# Single edits to a minibinder against a Mycobacteriales AB hydrolase-1 domain-containing protein

The target was an AB hydrolase-1 domain-containing protein from Mycobacteriales, or possibly one domain of it.

Target sequence: MSTLPALDGVEHRFVDLDGGITIHVADAGPADGPAVMLVHGFPENWWEWHELIGPLAADGYRVLCPDLRGAGWSSAPRSRYTKKEMADDLAGVLDQLGIASVRLVAHDWGGPVAFIMMLRYPAKVTGFFGMNTAAPWFPRDLGMVRDIWRFWYQIPILLPVIGPG

Starting binder sequence: MLFAEIELDAPRGVADIVTLFEDGTIKRRSATKRFDKEEGVIVLQIFDEDGNLVEEYRIGEDDEETAMRAYNYITHN

In silico complex, binder last:
């Protein structure tokens, strides 16, 4: 898929980092809202989150969906694909966009990257929510992603306890 | 795991961790994080819900492997 998909309410930013890496970021929602960064898994890109961006933005969040290096519309260098380097890219994105901190939401291989970002940049990360592809009902389609987020997000007082199963 | 949530208190170097597993099990842990200047490593300690130390990781600047062991513990145990 060579053409960057358009999505209402989403601006596409191309953030230049040191070392010649440019990170594409889908950016939506109120600029001064609490920021959430959605970190995709393999072999996905920012589009993984397209059903979630709108609802989160409507709830007042600034939603950031970066393409990790080598994915989507970001730079794909010949080498240097450690999780540390990917985490440092995301921290650099926050610096370039003037965003002090984010809550991380991550899927699949995005989980390790987000976890390492949290370890390396604790002042830039307020929390982490990870989802794994091993979950039997974790959606492979867009409707299921929205349903999981809508259900889980809308009962935050019960966040540590999601109920049976 | 199905989900893992980590709520971070970065100024105090502490975190609350909740993991939901496929069989419906929910594990609640806490963690502390500090930097050891003499060894140049992050010391990450994980405590069970009773406050017992269950894991300790010494994570160097470029030590992705140890960081991943900590992540895998949280998400698989």
């Amino acid at each position: 898929m060579s053409t960057l998909p358009a999505l209402d309410g989403v601006e596409h930013r191309f953030v230049d980092l040191d070392g010649g890496i440019t990170i594409h970021v889908a950016d939506a929602g109120p600029a001064d809202g609490p920021a959430v960064m959605l970190v995709h898994g393999f072999p996905e890109n920012w589009w993984e989150w397209h059903e979630l961006i709108g609802p989160l933005a409507a709830d007042g969040y600034r939603v950031l969906c970066p393409d990790l290096r080598g994915a989507g519309w970001s730079s794909a260098p010949r080498s240097r694909y450690t999780k540390k380097e990917m985490a440092d890219d995301l921290a650099g994105v926050l610096d370039q966009l003037g965003i002090a901190s984010v809550r991380l939401v991550a899927h699949d291989w995005g989980g390790p990257v987000a976890f390492i970002m949290m370890l390396r940049y604790p002042a830039k990360v307020t929390g982490f929510f990870g989802m794994n592809t091993a979950a039997p009902w974790f959606p492979r389609d867009l409707g299921m992603v929205r349903d999981i987020w809508r259900f889980w997000y809308q009962i935050p007082i019960l966040l540590p306890v999601i109920g049976p199963g | 795991m199905l989900f893992a949530e980590i709520e971070l208190d970065a100024p105090r170097g502490v975190a609350d961790i909740v993991t939901l597993f496929e069989d419906g099990t929910i594990k609640r842990r806490s963690a502390t994080k500090r930097f050891d200047k003499e060894e140049g490593v992050i010391v990450l300690q994980i405590f069970d819900e009773d406050g017992n130390l269950v894991e300790e990781y010494r994570i160097g600047e470029d030590d992705e492997e140890t960081a991943m062991r900590a992540y895998n513990y949280i998400t698989h145990n």

All structures and effects on binding are computed predictions, presumably reasonable but never measured.

## A to Q at position 10

In the starting design, the initial reference, binder loop residue A10 rested against target P122. Changing it to Q was predicted to be harmless, and the reference was kept. Q10 retained the contact and added a hydrogen bond to the P122 backbone, which perhaps only replaced a bond to water.

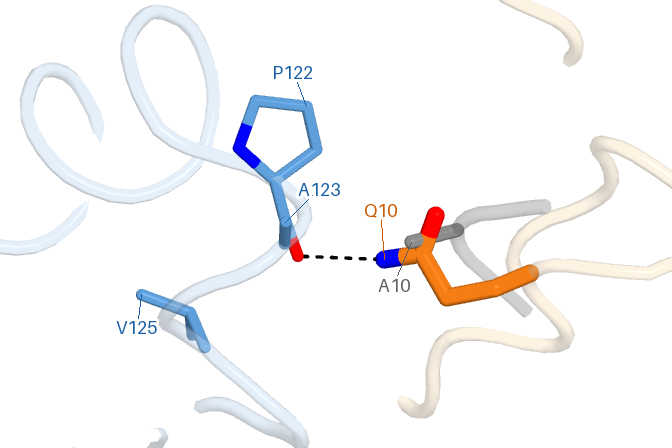
A to Q at position 10, with the old binder laid onto the new pose, showing the old side chain in gray, the new one in orange and target P122, A123 and V125 in blue. Dashes in these pictures mark polar contacts in a single prediction; some don't hold up in repeat predictions, and the text doesn't count them.

## E to N at position 5

E5, in the binder's first strand, lay against target F129 and W152. The N mutant came out ahead in the prediction and became the reference. N5 touched only F129, and the binder shifted on the target. A shorter side chain may have let the strand settle more comfortably.

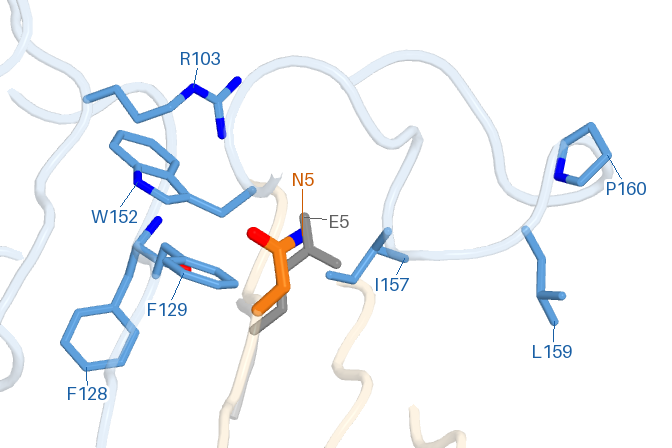
E to N at position 5, with target F129 and W152.

## Y to V at position 71

Binder helix residue Y71 covered target G111, P112, F115 and F128. Replacing it with V brought a large predicted loss. V71 reached only F115, while binder L8 traded target M118 for P122 and binder E61 met target K84. The small side chain probably could not fill the space left by the ring.

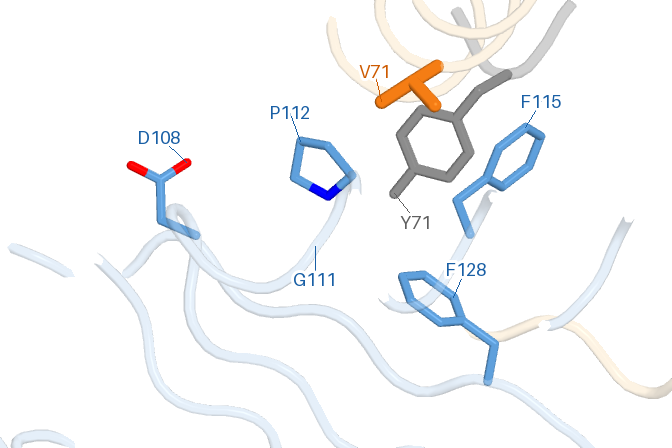
Y to V at position 71, with target G111, P112, F115 and F128.

## I to V at position 6

I6, in the binder's first strand, contacted target F115, M118 and F128. The V mutant was a poorer predicted binder. It preserved the backbone hydrogen bond to F128 and still touched M118 and F128, but fell short of F115. The extra carbon of isoleucine apparently mattered in this hydrophobic patch.

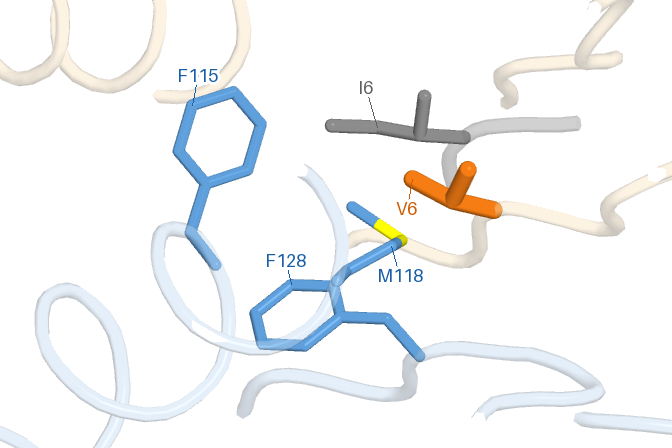
I to V at position 6, with target F115, M118 and F128.

## E to Y at position 64

Binder helix residue E64 lay against target K83 and I116, formed a salt bridge with K83 and hydrogen-bonded to the backbone of K83 and K84. With Y there, the design came out far behind in the prediction. Y64 only grazed I116, the binder moved, and the salt bridge between binder E61 and target R120 was lost. A bulky neutral ring presumably could not replace the carboxylate's polar interactions.

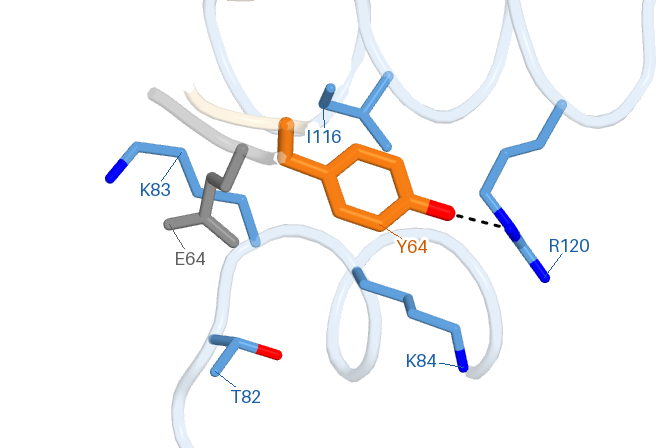
E to Y at position 64, with target K83, K84, I116 and R120.

## E to A at position 64

The same E64, bonded to target K83 and K84, was cut back to A. This edit was predicted to be harmful. Only a marginal contact with target I116 remained. Since alanine is unlikely to crowd anything, the result suggested that glutamate's own interactions were valuable.

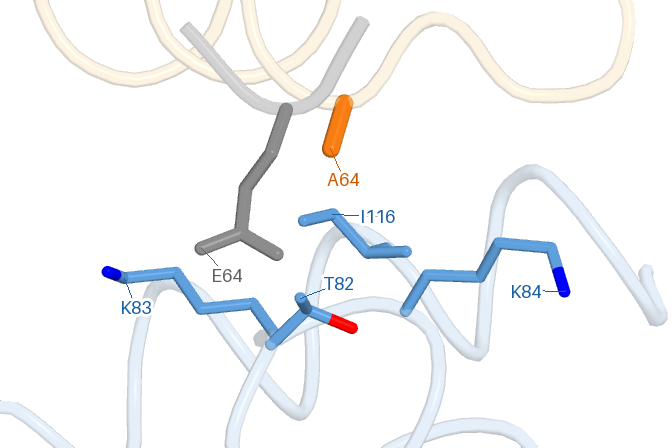
E to A at position 64, with target K83, K84 and I116.

## E to I at position 22

Binder loop residue E22 had no consistent contact with the target. The I mutant came out level in the prediction and was not retained. I22 likewise found no partner, so its hydrophobic surface probably had nothing to contribute.

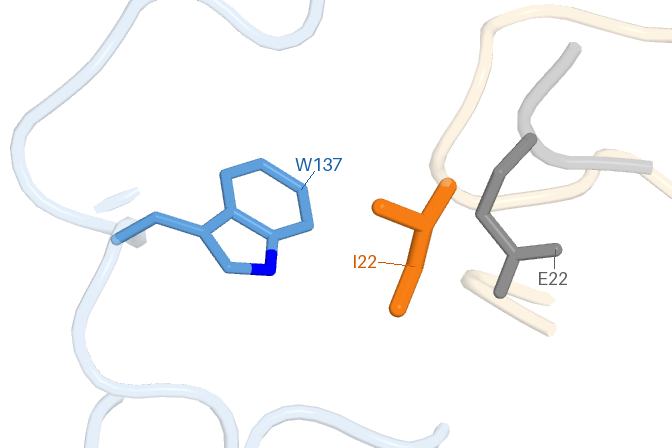
E to I at position 22, with target W137.

## L to Q at position 8

L8, in the binder's first strand, sat against target M118, V125 and T126. Substituting Q gave neither a predicted gain nor a loss, and L stayed. Q8 still touched M118, hydrogen-bonded to the backbone of target P122 and V125, and paired its own backbone with T126. Binder N5 also reached target W152. The new bonds may have offset the reduced hydrophobic contact.

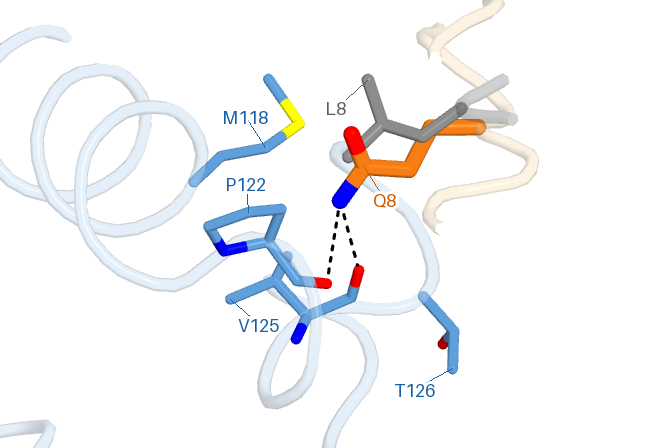
L to Q at position 8, with target M118, P122, V125 and T126.

## E to D at position 61

Binder loop residue E61 formed a salt bridge with target R120. Shortening it to D was predicted to be harmless, and the reference stood. The bridge survived a shift of the binder, and the backbone of binder M1 gained a hydrogen bond to target N132. Either acid seemed able to serve R120.

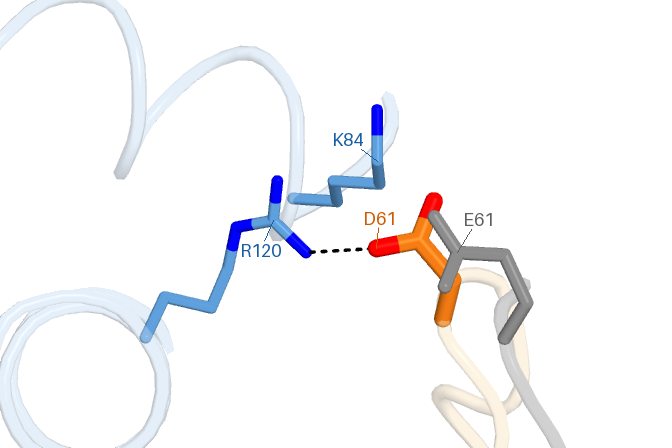
E to D at position 61, with target K84 and R120.

## E to F at position 64

Binder E64, the helix's polar link to target K83 and K84, was replaced with F. The mutant fell behind in the prediction. F64 merely brushed target I116, binder E61 lost its bridge to target R120, and binder M68 left target K83. Loss of the carboxylate was the simplest explanation common to Y, A and F, although the contacts did not clearly explain why Y cost most.

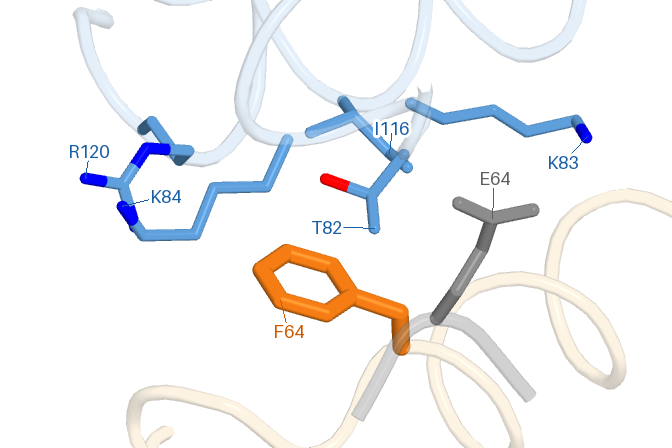
E to F at position 64, with target K83, K84, I116 and R120.

## L to N at position 2

L2, in the binder's first strand, was hydrogen-bonded backbone to backbone with target N132. Changing it to N produced a predicted loss. The bond persisted as the binder shifted, and binder M1, L8 and T75 gained contacts with target T133, P122 and N132, respectively. These contacts did not explain the loss, though asparagine's lower tendency to form strands may have contributed.

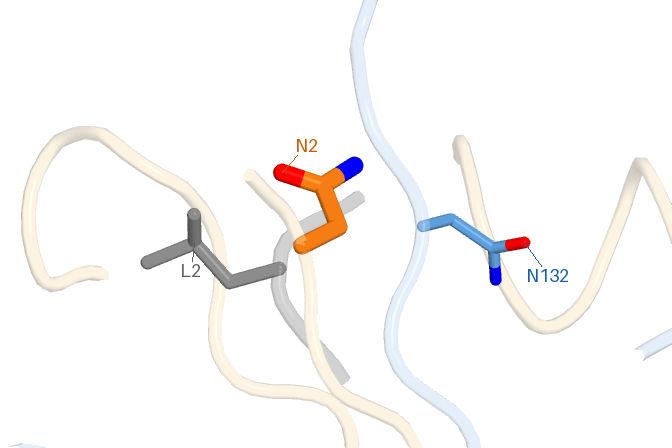
L to N at position 2, with target N132.

## K to I at position 33

K33, in the binder's third strand, donated a hydrogen bond to the backbone of target L119. The edit to I was predicted to be helpful and joined N5 in the new reference. I33 nestled against L119, and in the shifted complex binder L8, I42 and E61 met target P122, R120 and K84, respectively. Binder D62 and E64 lost their links to K84. Hydrophobic contact with L119 was probably worth more than the lysine's hydrogen bond.

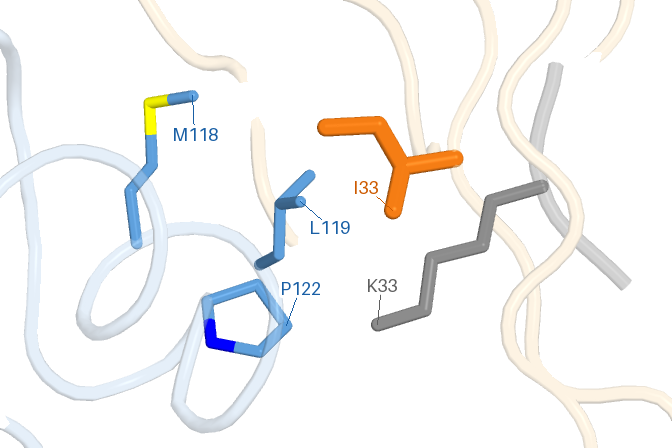
K to I at position 33, with target M118, L119 and P122.

## R to L at position 28

R28, also in the binder's third strand, made no lasting contact with the target. The L mutant was a comparable predicted binder and was not carried forward. L28 remained unengaged too, which likely accounted for the tolerance.

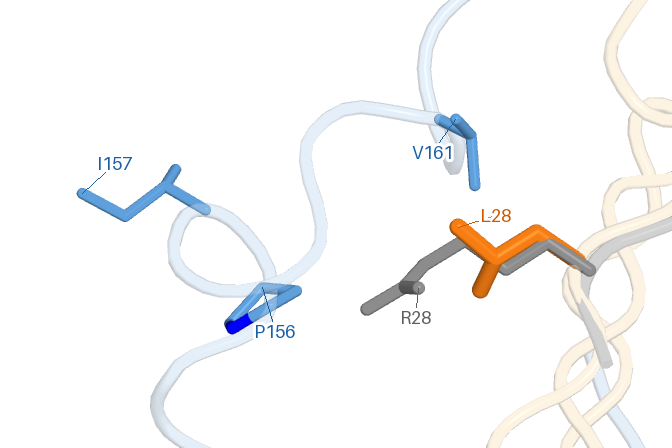
R to L at position 28, with target P156, I157 and V161.

## V to A at position 18

V18, in the binder's second strand, had no regular partner on the target. Trimming it to A left the prediction about the same, so V was kept. A18 made a glancing contact with target L159, presumably too slight to matter.

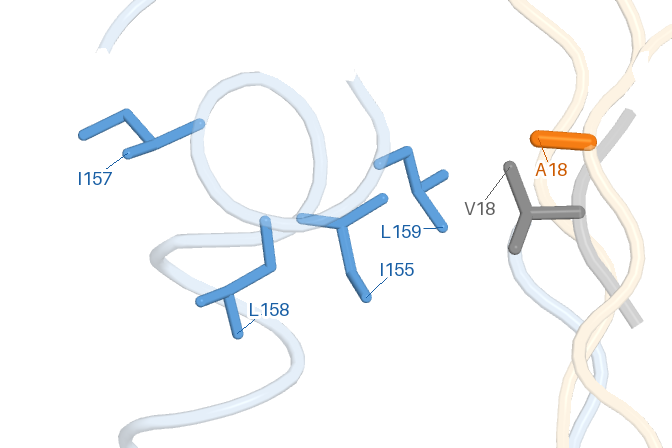
V to A at position 18, with target I155, I157, L158 and L159.

## E to D at position 7

E7, in the binder's first strand, formed a salt bridge with target R103. The D mutant came out behind in the prediction. D7 held no stable contact, and as the binder moved, its M1 and I42 parted from target G130 and R120, respectively. Unlike at position 61, the shorter acid apparently could not reach its arginine.

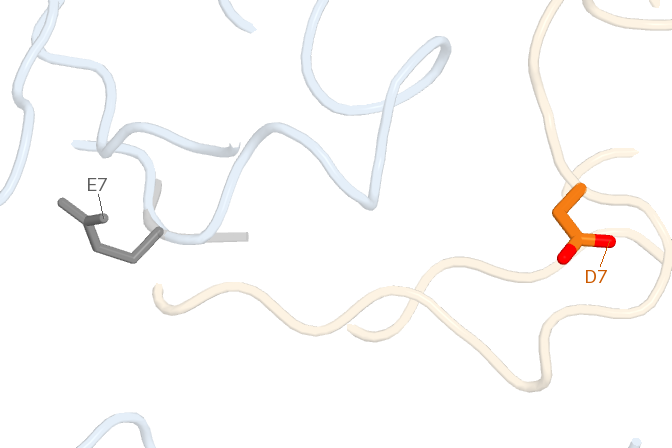
E to D at position 7, with the old binder laid onto the new pose and no target residue near enough to draw.

## A to R at position 70

Binder helix residue A70 sat against target F115. Introducing R made a far poorer predicted binder. R70 scarcely met F115, and the binder was displaced. A long, charged side chain probably could not be accommodated where the helix approached this hydrophobic surface.

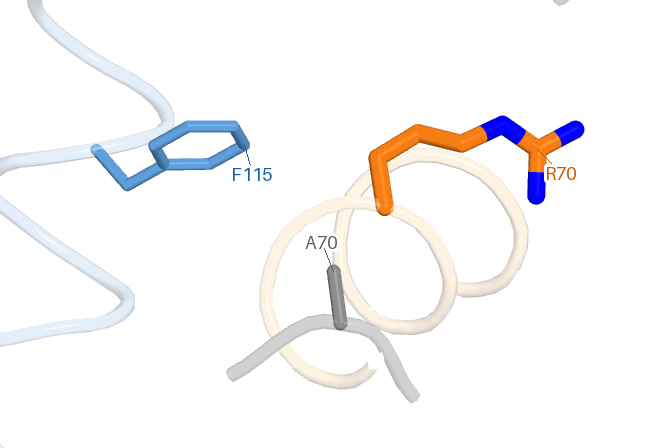
A to R at position 70, with target F115.

## N to D at position 5

Binder N5 touched target F129 from the first strand. Exchanging it for D was predicted to be neutral, and N was retained. D5 kept that contact, while binder M1 lost target G130. Because restoring the negative charge cost little, the earlier gain over E more likely reflected length than charge.

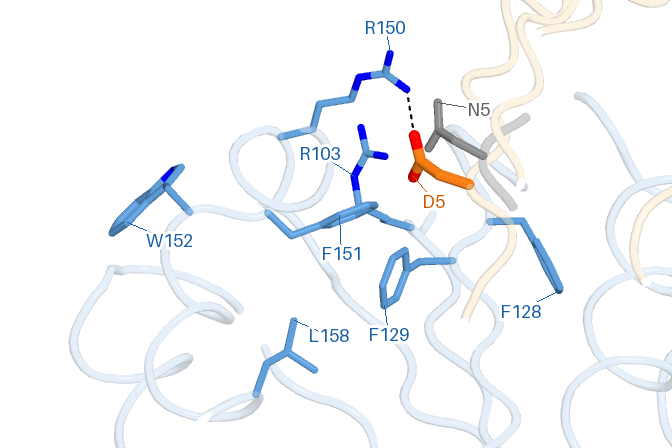
N to D at position 5, with target R103, F129 and W152.

## The design with E to N at position 5 and K to I at position 33

The best design overall carried these two edits. It came out far ahead of the starting design in the prediction, and its interface was modelled with confidence.

Final binder sequence: MLFANIELDAPRGVADIVTLFEDGTIKRRSATIRFDKEEGVIVLQIFDEDGNLVEEYRIGEDDEETAMRAYNYITHN

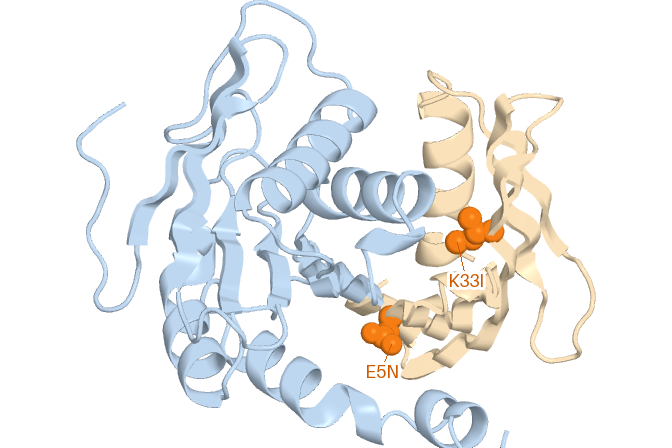
The final complex, with the target in pale blue, the binder in pale orange and the edited side chains N5 and I33 as orange spheres.

The predictions favored a binder whose first strand paired through the backbone at positions 2, 4, 6 and 8 with target N132, G130, F128 and T126. Along that strand they preferred L over N at position 2, a short N or D at 5, I at 6 to reach target F115, and E at 7 to reach target R103. Position 8 accepted L or Q.

Elsewhere on the binder, they favored hydrophobic I33 against target L119, small A70 and aromatic Y71 around target F115, and E64 at target K83, with either acid at position 61 facing target R120. Edits at positions 10, 18, 22 and 28 made little predicted difference. The changes to avoid, as modelled, were shortening I6, E7 or Y71, placing N at position 2, removing the carboxylate at 64, and putting a large charged residue at 70.